# Antibody Fv variants against a Spirochaetota thioredoxin-family protein

The binder covered a largely helical face of the target, along with the tail at its C-terminus. The target was a Spirochaetota protein of the thiol-disulfide isomerase and thioredoxin family, possibly a single domain of it. All structures and binding outcomes here were computed, and none was measured.

Target sequence: MKPVQSYNEITQLIQQNEAVLFYCSAPSCGVCKSLKPKVIELVQSHFPNLPMYYVDIDAIPEARGQLSVYSVPAVLVYFKGKELIREARNFGIMELGAKIDRYYSMIFESAV

Starting Fv: VH: QVQLQESGPGLVAPSQSLSITCTVSGFSHGIPGINWVRQPPGKGLEWLGMIGLFGDTDYNSALKSRLSISKDNSKSQVFLKMNSLHTDDTARYYCAREFKGSMGYWGQGTTLTVSS VL: DIVLTQSPASLSASVGETVTITCRASGNIDGWLAWYQQKQGKSPQLLVYYASKLADGVPSRFSGSGSGTQYSLKINSLQPEDFGSYYCQHGDLDSYTFGGGTKLEIK

In silico complex, binder last:
């Protein structure tokens, strides 16, 4: 999961990709550490055309404000430039997967 | 290679229940989104419902009270159940793989006749 | 719920002619429309998805177009193997629907 360095990079990734996932976290978030590898496994196993990026909201304060991410962990997924999925704090991986799949399968062929 | 094959009872009496199986092969990460479609003799195509990669389902609103779709990933099978059959349910039943808002791969279909 | 209206319901044409089949949606579907060919006794086969994208293996004489509520399938230089039934289909996040079909017969 590649880190982003600025809010401008986030907006570029949204524009340049038909789909993109942002994993929003902070260094003080213990739950973020345990959840991150599960999100990576979900995406790698089922959504190969969904690039995923790490956002440290403490290191990028503009991203926190502009994305309205006030609690972590948070997962934001954009499809065709629109934020269509937002999960925060208390979400299941299977629930996240089902939500991603509904939009992803409209745009891409599912993994085999 | 995506392969889909339907199997079912062929002939069923009215008021009984239908169970049709779609056997899916060529997948390694769970059964992808599968749609069910039927076609009465000499008529057009009718979407019945779908089951997604993670087991989430949606149904044709006109038939929803009589339909149930489920799957068993370990058997590579998707199941269509329909209750309270009428003669109007006589049709060829297909399963088809989801593909970008469409259905890219279809089974050959199985015929159900509902008759006394 | 979106309703798709196909026209014509049936069509006769000769080999070598160009034909157009239309599909009108009851509301804006933003290009989420597919076209299928079904030969008698066979399963439907995908021709076009997302209004204008050709499925793999489909001859280039098939083309789809349209936007909003109005969509078309065009078959240039009709071949004997092109006769059969044609269906449009719309799908969104939680529902799918088909048009009523168009039967294409060779004169």

Binder residues carry H: (heavy chain) or L: (light chain), and target residues have no prefix. Numbering is sequential along each chain. Each variant was built on and compared with the best design so far, called the template.

## 1. H:Y105R

H:Y105R ranked about level with the template and was not kept. H:Tyr105 in CDR-H3 had only grazed Glu109. Arginine could in principle pair with that carboxylate, but it made no stable target contact, and H:Leu53 lost its packing on Asp101.

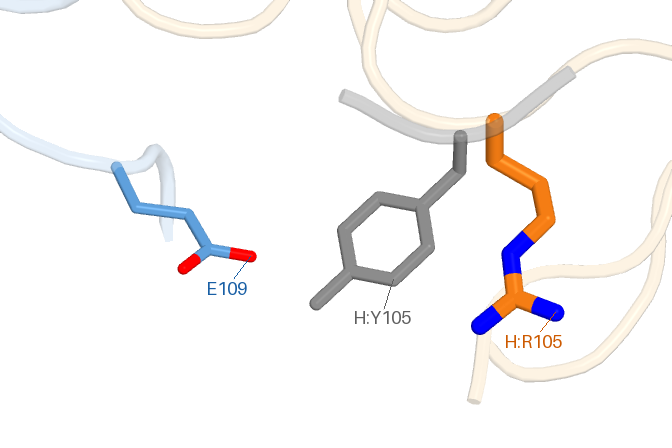
H:Y105R near Glu109, with the old side chain in gray, the new one in orange and target residues in blue. In every panel, a dashed line is a polar contact in that particular model; the description keeps to bonds found in a majority of the models.

## 2. H:K100R

With H:K100R, predicted binding was much weaker. H:Lys100 in CDR-H3 had formed a backbone-to-backbone hydrogen bond with Ser105 and lain against Met106, Ile107 and Phe108. The arginine variant could not be placed reliably on the target. The charge was conserved, so lysine's slender, flexible shape may have mattered.

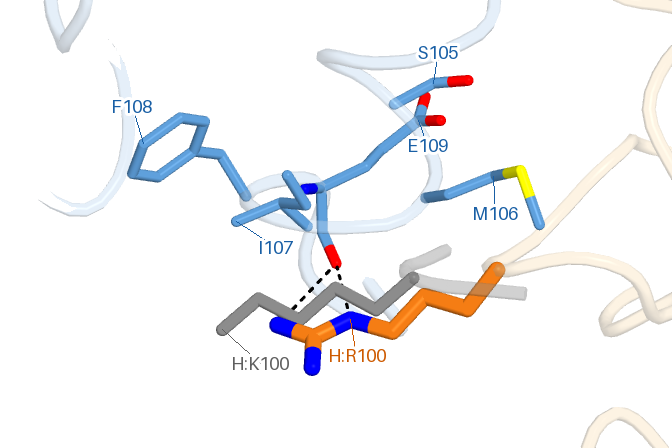
H:K100R beside the target stretch from Ser105 to Glu109.

## 3. H:S28R/L53T/G101Y/Y105F

H:S28R/L53T/G101Y/Y105F ranked far worse. In the template, H:Ser28 hydrogen-bonded to the Val112 backbone and H:Leu53 rested on His46 and Asp101. H:Gly101 brushed Ser105 and Met106, and H:Tyr105 brushed Glu109. No dependable binding pose emerged. A ring in place of glycine might have crowded the interface, but the loss could not be assigned to any one swap.

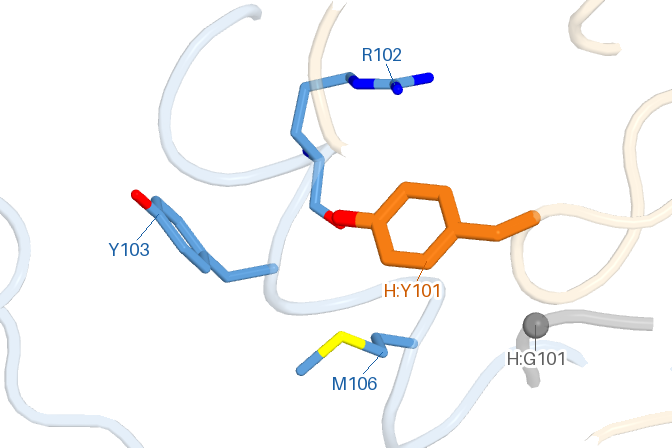
H:G101Y with Arg102, Tyr103 and Met106.

## 4. H:F54Y

The calculation strongly disfavored H:F54Y. H:Phe54 in CDR-H2 had filled a mostly nonpolar pocket formed by Leu42, His46, Phe47, Met94, Gly97, Ala98 and Asp101. With tyrosine, the placement of the Fv became uncertain. The pocket probably offered neither room nor a hydrogen-bonding partner for the added hydroxyl.

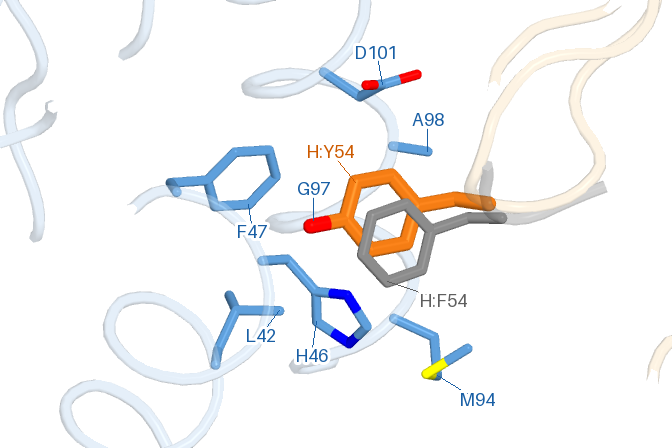
H:F54Y laid onto the template's pose, among Leu42, His46, Phe47, Met94, Gly97, Ala98 and Asp101.

## 5. H:K100V

H:K100V was predicted to be severely damaging. The model gave no trustworthy complex to compare with the contacts of H:Lys100 along Ser105 to Phe108. Valine is short and branches close to the backbone, so it could have lost packing or disturbed the main-chain hydrogen bond. Together with the arginine result, this suggested that neither charge nor hydrophobicity alone could replace lysine.

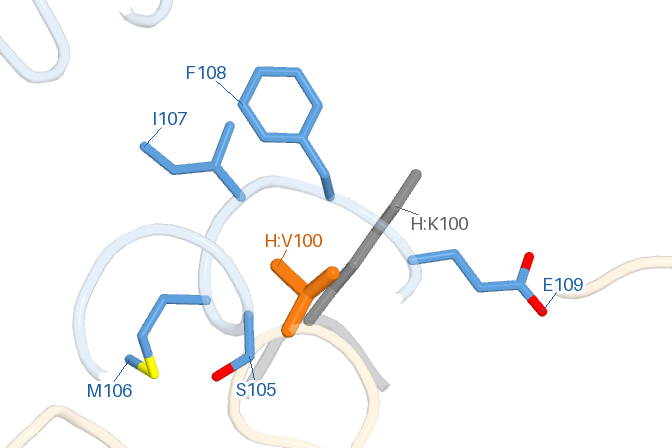
H:K100V laid onto the template's pose, with target residues Ser105 to Glu109.

## 6. L:Y96L

L:Y96L was predicted to be tolerated, with no real gain, and the template stayed. Neither side chain at this CDR-L3 position held a lasting target contact. Nearby, H:Glu98 gained a hydrogen bond to Ser105, and H:Lys100 exchanged packing on Ile107 for packing on Glu109.

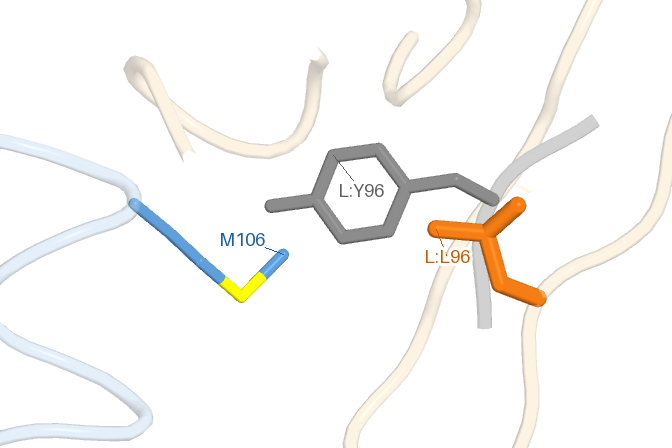
L:Y96L with Met106.

## 7. H:H29Q

The H:H29Q variant was predicted to bind far more weakly. H:His29 in CDR-H1 had hydrogen-bonded through its backbone to His46, and also to the backbone of Val112. Glutamine only skimmed Ser45 and His46, while H:Phe27 and H:Ser28 let go of Val112 and H:Leu53 left Asp101. New packing by H:Met50 on Arg102 and H:Lys100 on Glu109 did not compensate. The histidine ring may have helped seat the whole loop.

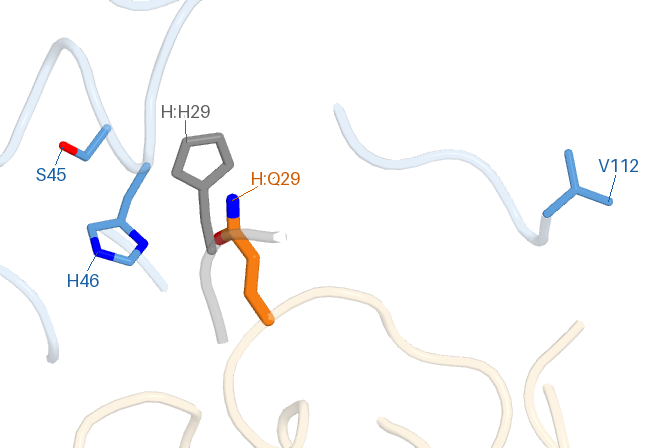
H:H29Q with Ser45, His46 and Val112.

## 8. L:G91H

L:G91H ranked better and became the template. L:Gly91 in CDR-L3, having no side chain, had scarcely reached Met106. Histidine packed against that methionine, which L:Trp32 also touched. Flat rings suit the flexible, sulfur-containing side chain, and the extra coverage plausibly explained the gain.

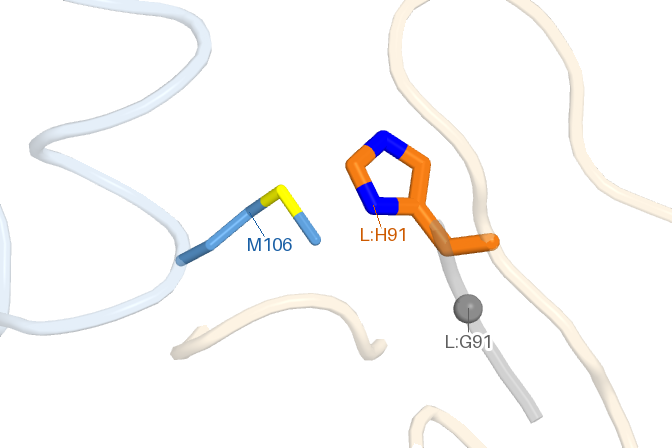
L:G91H beside Met106.

## 9. H:E98Q

Predicted binding was essentially unchanged by H:E98Q, which was not adopted. In CDR-H3, the faint contact of H:Glu98 with Ser105 became a hydrogen bond from the glutamine amide. H:Phe27 meanwhile lost its packing on Val112, and the new bond brought no net benefit.

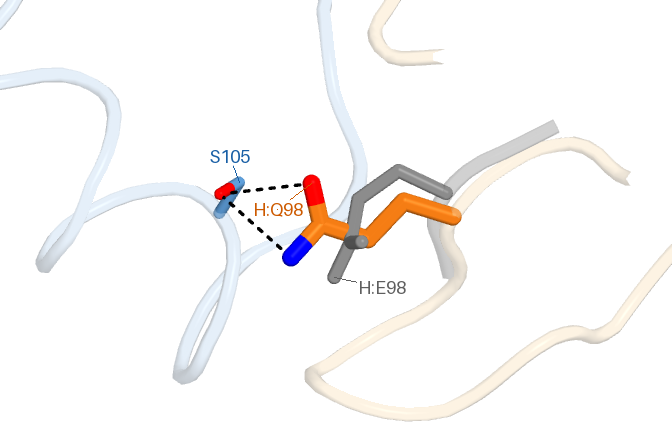
H:E98Q beside Ser105.

## 10. H:D58Q/R97H/E98T and L:L93D

Combining H:D58Q/R97H/E98T with L:L93D made predicted binding much weaker. The template had salt bridges from H:Asp58 to Arg102 and from H:Arg97 to Glu109, and H:Arg97 also bonded to the Ser110 backbone. H:Glu98 lay lightly against Ser105. L:Leu93 packed on Arg102 and Tyr103, with a backbone hydrogen bond to Arg102.

The variant had no credible pose. Removing charge partners while putting a carboxylate at a packing position was a likely cause, though the individual effects were not separable.

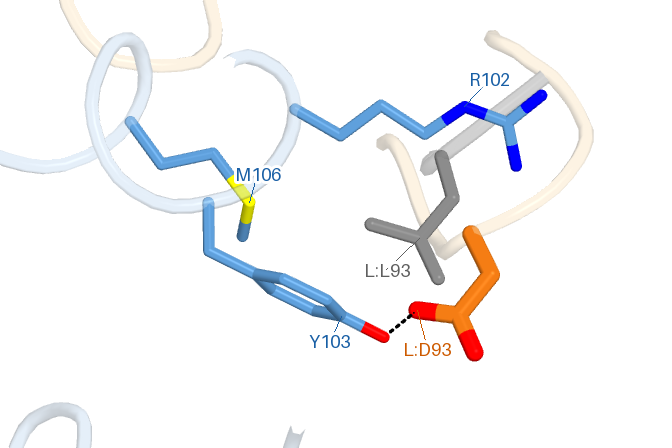
L:L93D with Arg102, Tyr103 and Met106.

## 11. H:G26N/F99I and L:W32F/D94G

H:G26N/F99I together with L:W32F/D94G was heavily disfavored by the calculation. H:Phe99 had packed on Glu109 and L:Trp32 on Met106, whereas H:Gly26 and L:Asp94 had marginal contacts with Val112 and Arg102, respectively. The complex could not be modelled with confidence. Shrinking the aromatic side chains or moving glycines within the loops could each have contributed.

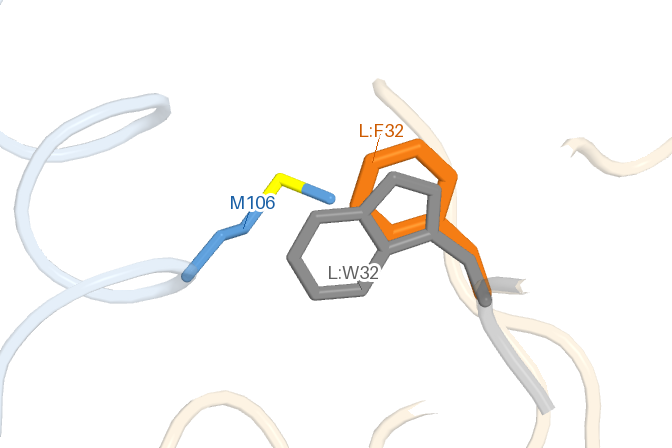
L:W32F laid onto the template's pose, beside Met106.

## 12. L:W32Y

L:W32Y ranked worse. Like the tryptophan it replaced in CDR-L1, tyrosine packed on Met106, but L:His91 no longer did, and H:His29 lost its bond to the Val112 backbone. New hydrogen bonds from H:Glu98 to Ser105 and from L:Tyr50 to the Met106 backbone did not make up the difference. The broader indole ring probably enclosed the methionine better.

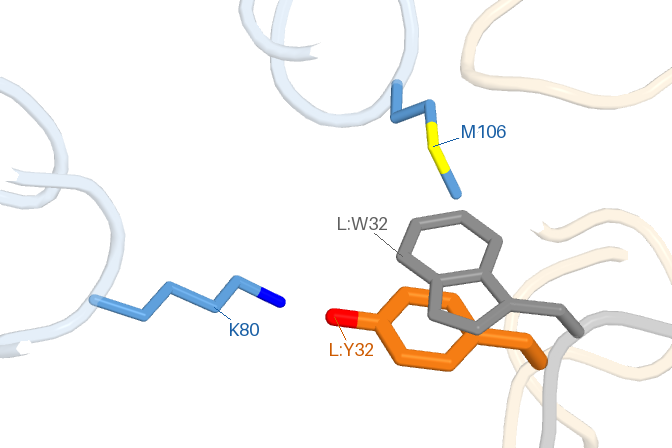
L:W32Y with Lys80 and Met106.

## 13. H:G52R

H:G52R was predicted to be advantageous and was carried forward. H:Gly52 in CDR-H2 had made no persistent contact, while arginine packed against Arg102 despite their like charges. Guanidinium groups can stack, and the nearby H:Asp56 and H:Asp58 may have eased the repulsion. H:Glu98 and the H:Gly101 backbone also gained hydrogen bonds to Ser105, and H:Phe27 came off Val112, so part of the benefit could have been indirect.

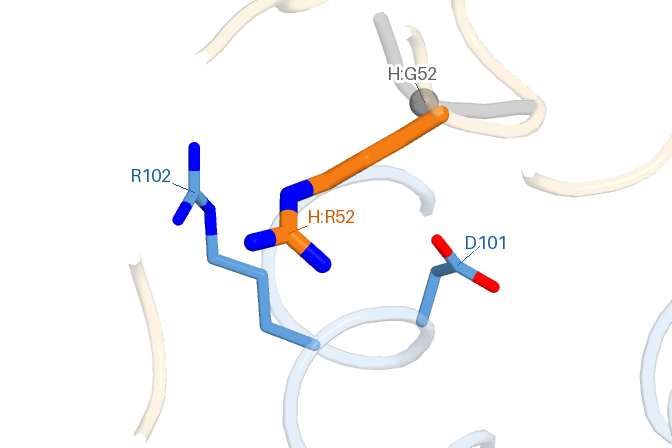
H:G52R with Asp101 and Arg102.

## 14. L:G31N

L:G31N left the ranking about the same and was set aside. This CDR-L1 position did not engage the target as either glycine or asparagine, which fitted the neutral result.

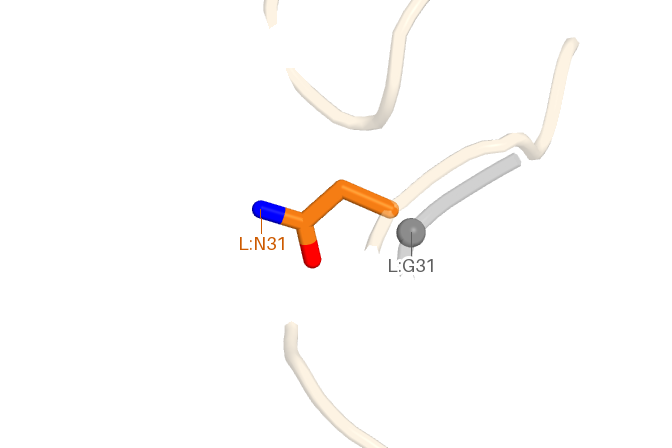
L:G31N, with no target residue close enough to be drawn.

## 15. H:D58V/E98Q/S102T and L:H91G

The variant carrying H:D58V/E98Q/S102T and L:H91G was predicted to bind more tightly and became the template. H:Val58 gave up the aspartate's salt bridge to Arg102, and H:Asp56 lost its own, but L:Asp94 formed a new one. H:Gln98 kept the hydrogen bond to Ser105, and H:Thr102, like the serine, had no regular contact. The return to L:Gly91 largely removed that position's packing on Met106. Backbone hydrogen bonds from H:Gly101 to Ser105 and from L:Leu93 to Arg102 also disappeared.

These contacts did not readily explain the gain, and no single swap could be credited. H:E98Q alone had been neutral on an earlier template.

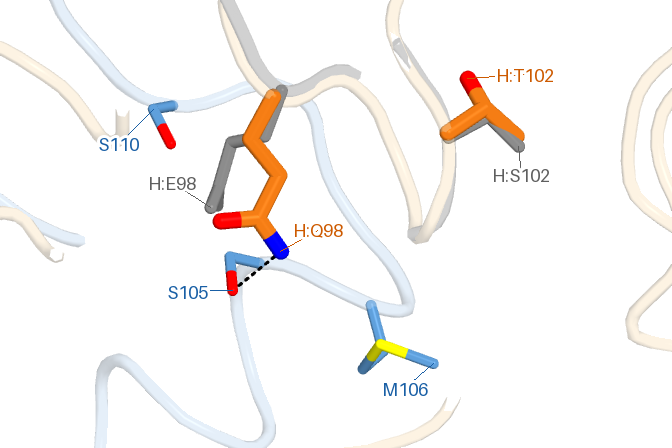
H:E98Q/S102T with Ser105, Met106 and Ser110.

## 16. H:F54L

H:F54L ranked far worse and was dropped. Leucine still touched His46, Phe47, Gly97 and Asp101 and added a backbone hydrogen bond to Asp101, but it missed Leu42, Met94 and Ala98. The hydrogen bonds from H:Gln98 to Ser105 and H:Tyr105 to Glu109 were lost, as was H:Leu53 packing on Asp101. A restored H:Asp56 salt bridge to Arg102 and H:Arg52 packing on Asp101 did not offset this. Leucine apparently underfilled a pocket that had also rejected the larger, more polar tyrosine.

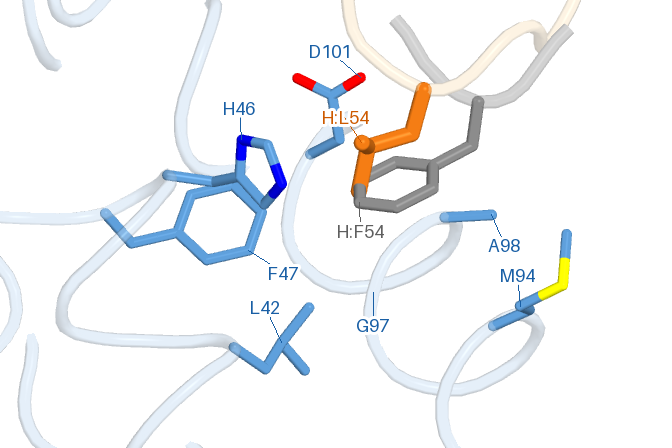
H:F54L among Leu42, His46, Phe47, Met94, Gly97, Ala98 and Asp101.

## Resulting design

Variant 15 was the best overall. It ranked far better than the start, and its interface was predicted with confidence. It carried H:G52R/D58V/E98Q/S102T, with the light chain back at its starting sequence.

Final Fv: VH: QVQLQESGPGLVAPSQSLSITCTVSGFSHGIPGINWVRQPPGKGLEWLGMIRLFGDTVYNSALKSRLSISKDNSKSQVFLKMNSLHTDDTARYYCARQFKGTMGYWGQGTTLTVSS VL: DIVLTQSPASLSASVGETVTITCRASGNIDGWLAWYQQKQGKSPQLLVYYASKLADGVPSRFSGSGSGTQYSLKINSLQPEDFGSYYCQHGDLDSYTFGGGTKLEIK

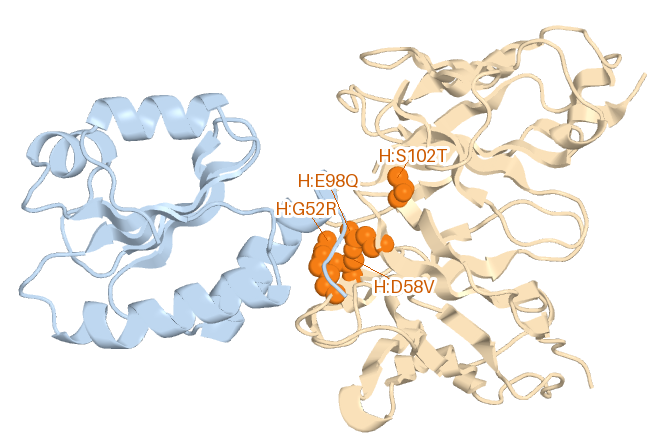
The final complex, with the target in pale blue, the binder in pale orange and side chains that differ from the start as orange spheres.

## What the predictions favored on this target

The predictions favored phenylalanine at H:54 for the pocket between Leu42, Phe47, Met94 and Ala98, with H:Leu53 beside it on His46 and Asp101. They also preferred histidine at H:29 against Ser45 and His46, lysine at H:100 along Ser105 to Phe108, and tryptophan at L:32 over Met106. Single swaps at H:29, H:54, H:100 and L:32 all ranked lower, even conservative ones.

Around Arg102, the calculation favored side-chain packing from H:Arg52. The best design also had L:Leu93 on Arg102 and Tyr103 and an acidic partner in L:Asp94, while the salt bridges from H:Asp56 and H:Asp58 were dispensable. Glu109 was held by the positive charge of H:Arg97, the ring of H:Phe99 and the hydroxyl of H:Tyr105. Of these, only H:Tyr105 was swapped alone, with little effect on the starting design.

The changes to avoid were those that altered the size or polarity of the closely fitted side chains, alone or in groups. Swaps away from the target, at L:31 and L:96, were tolerated but offered no predicted gain.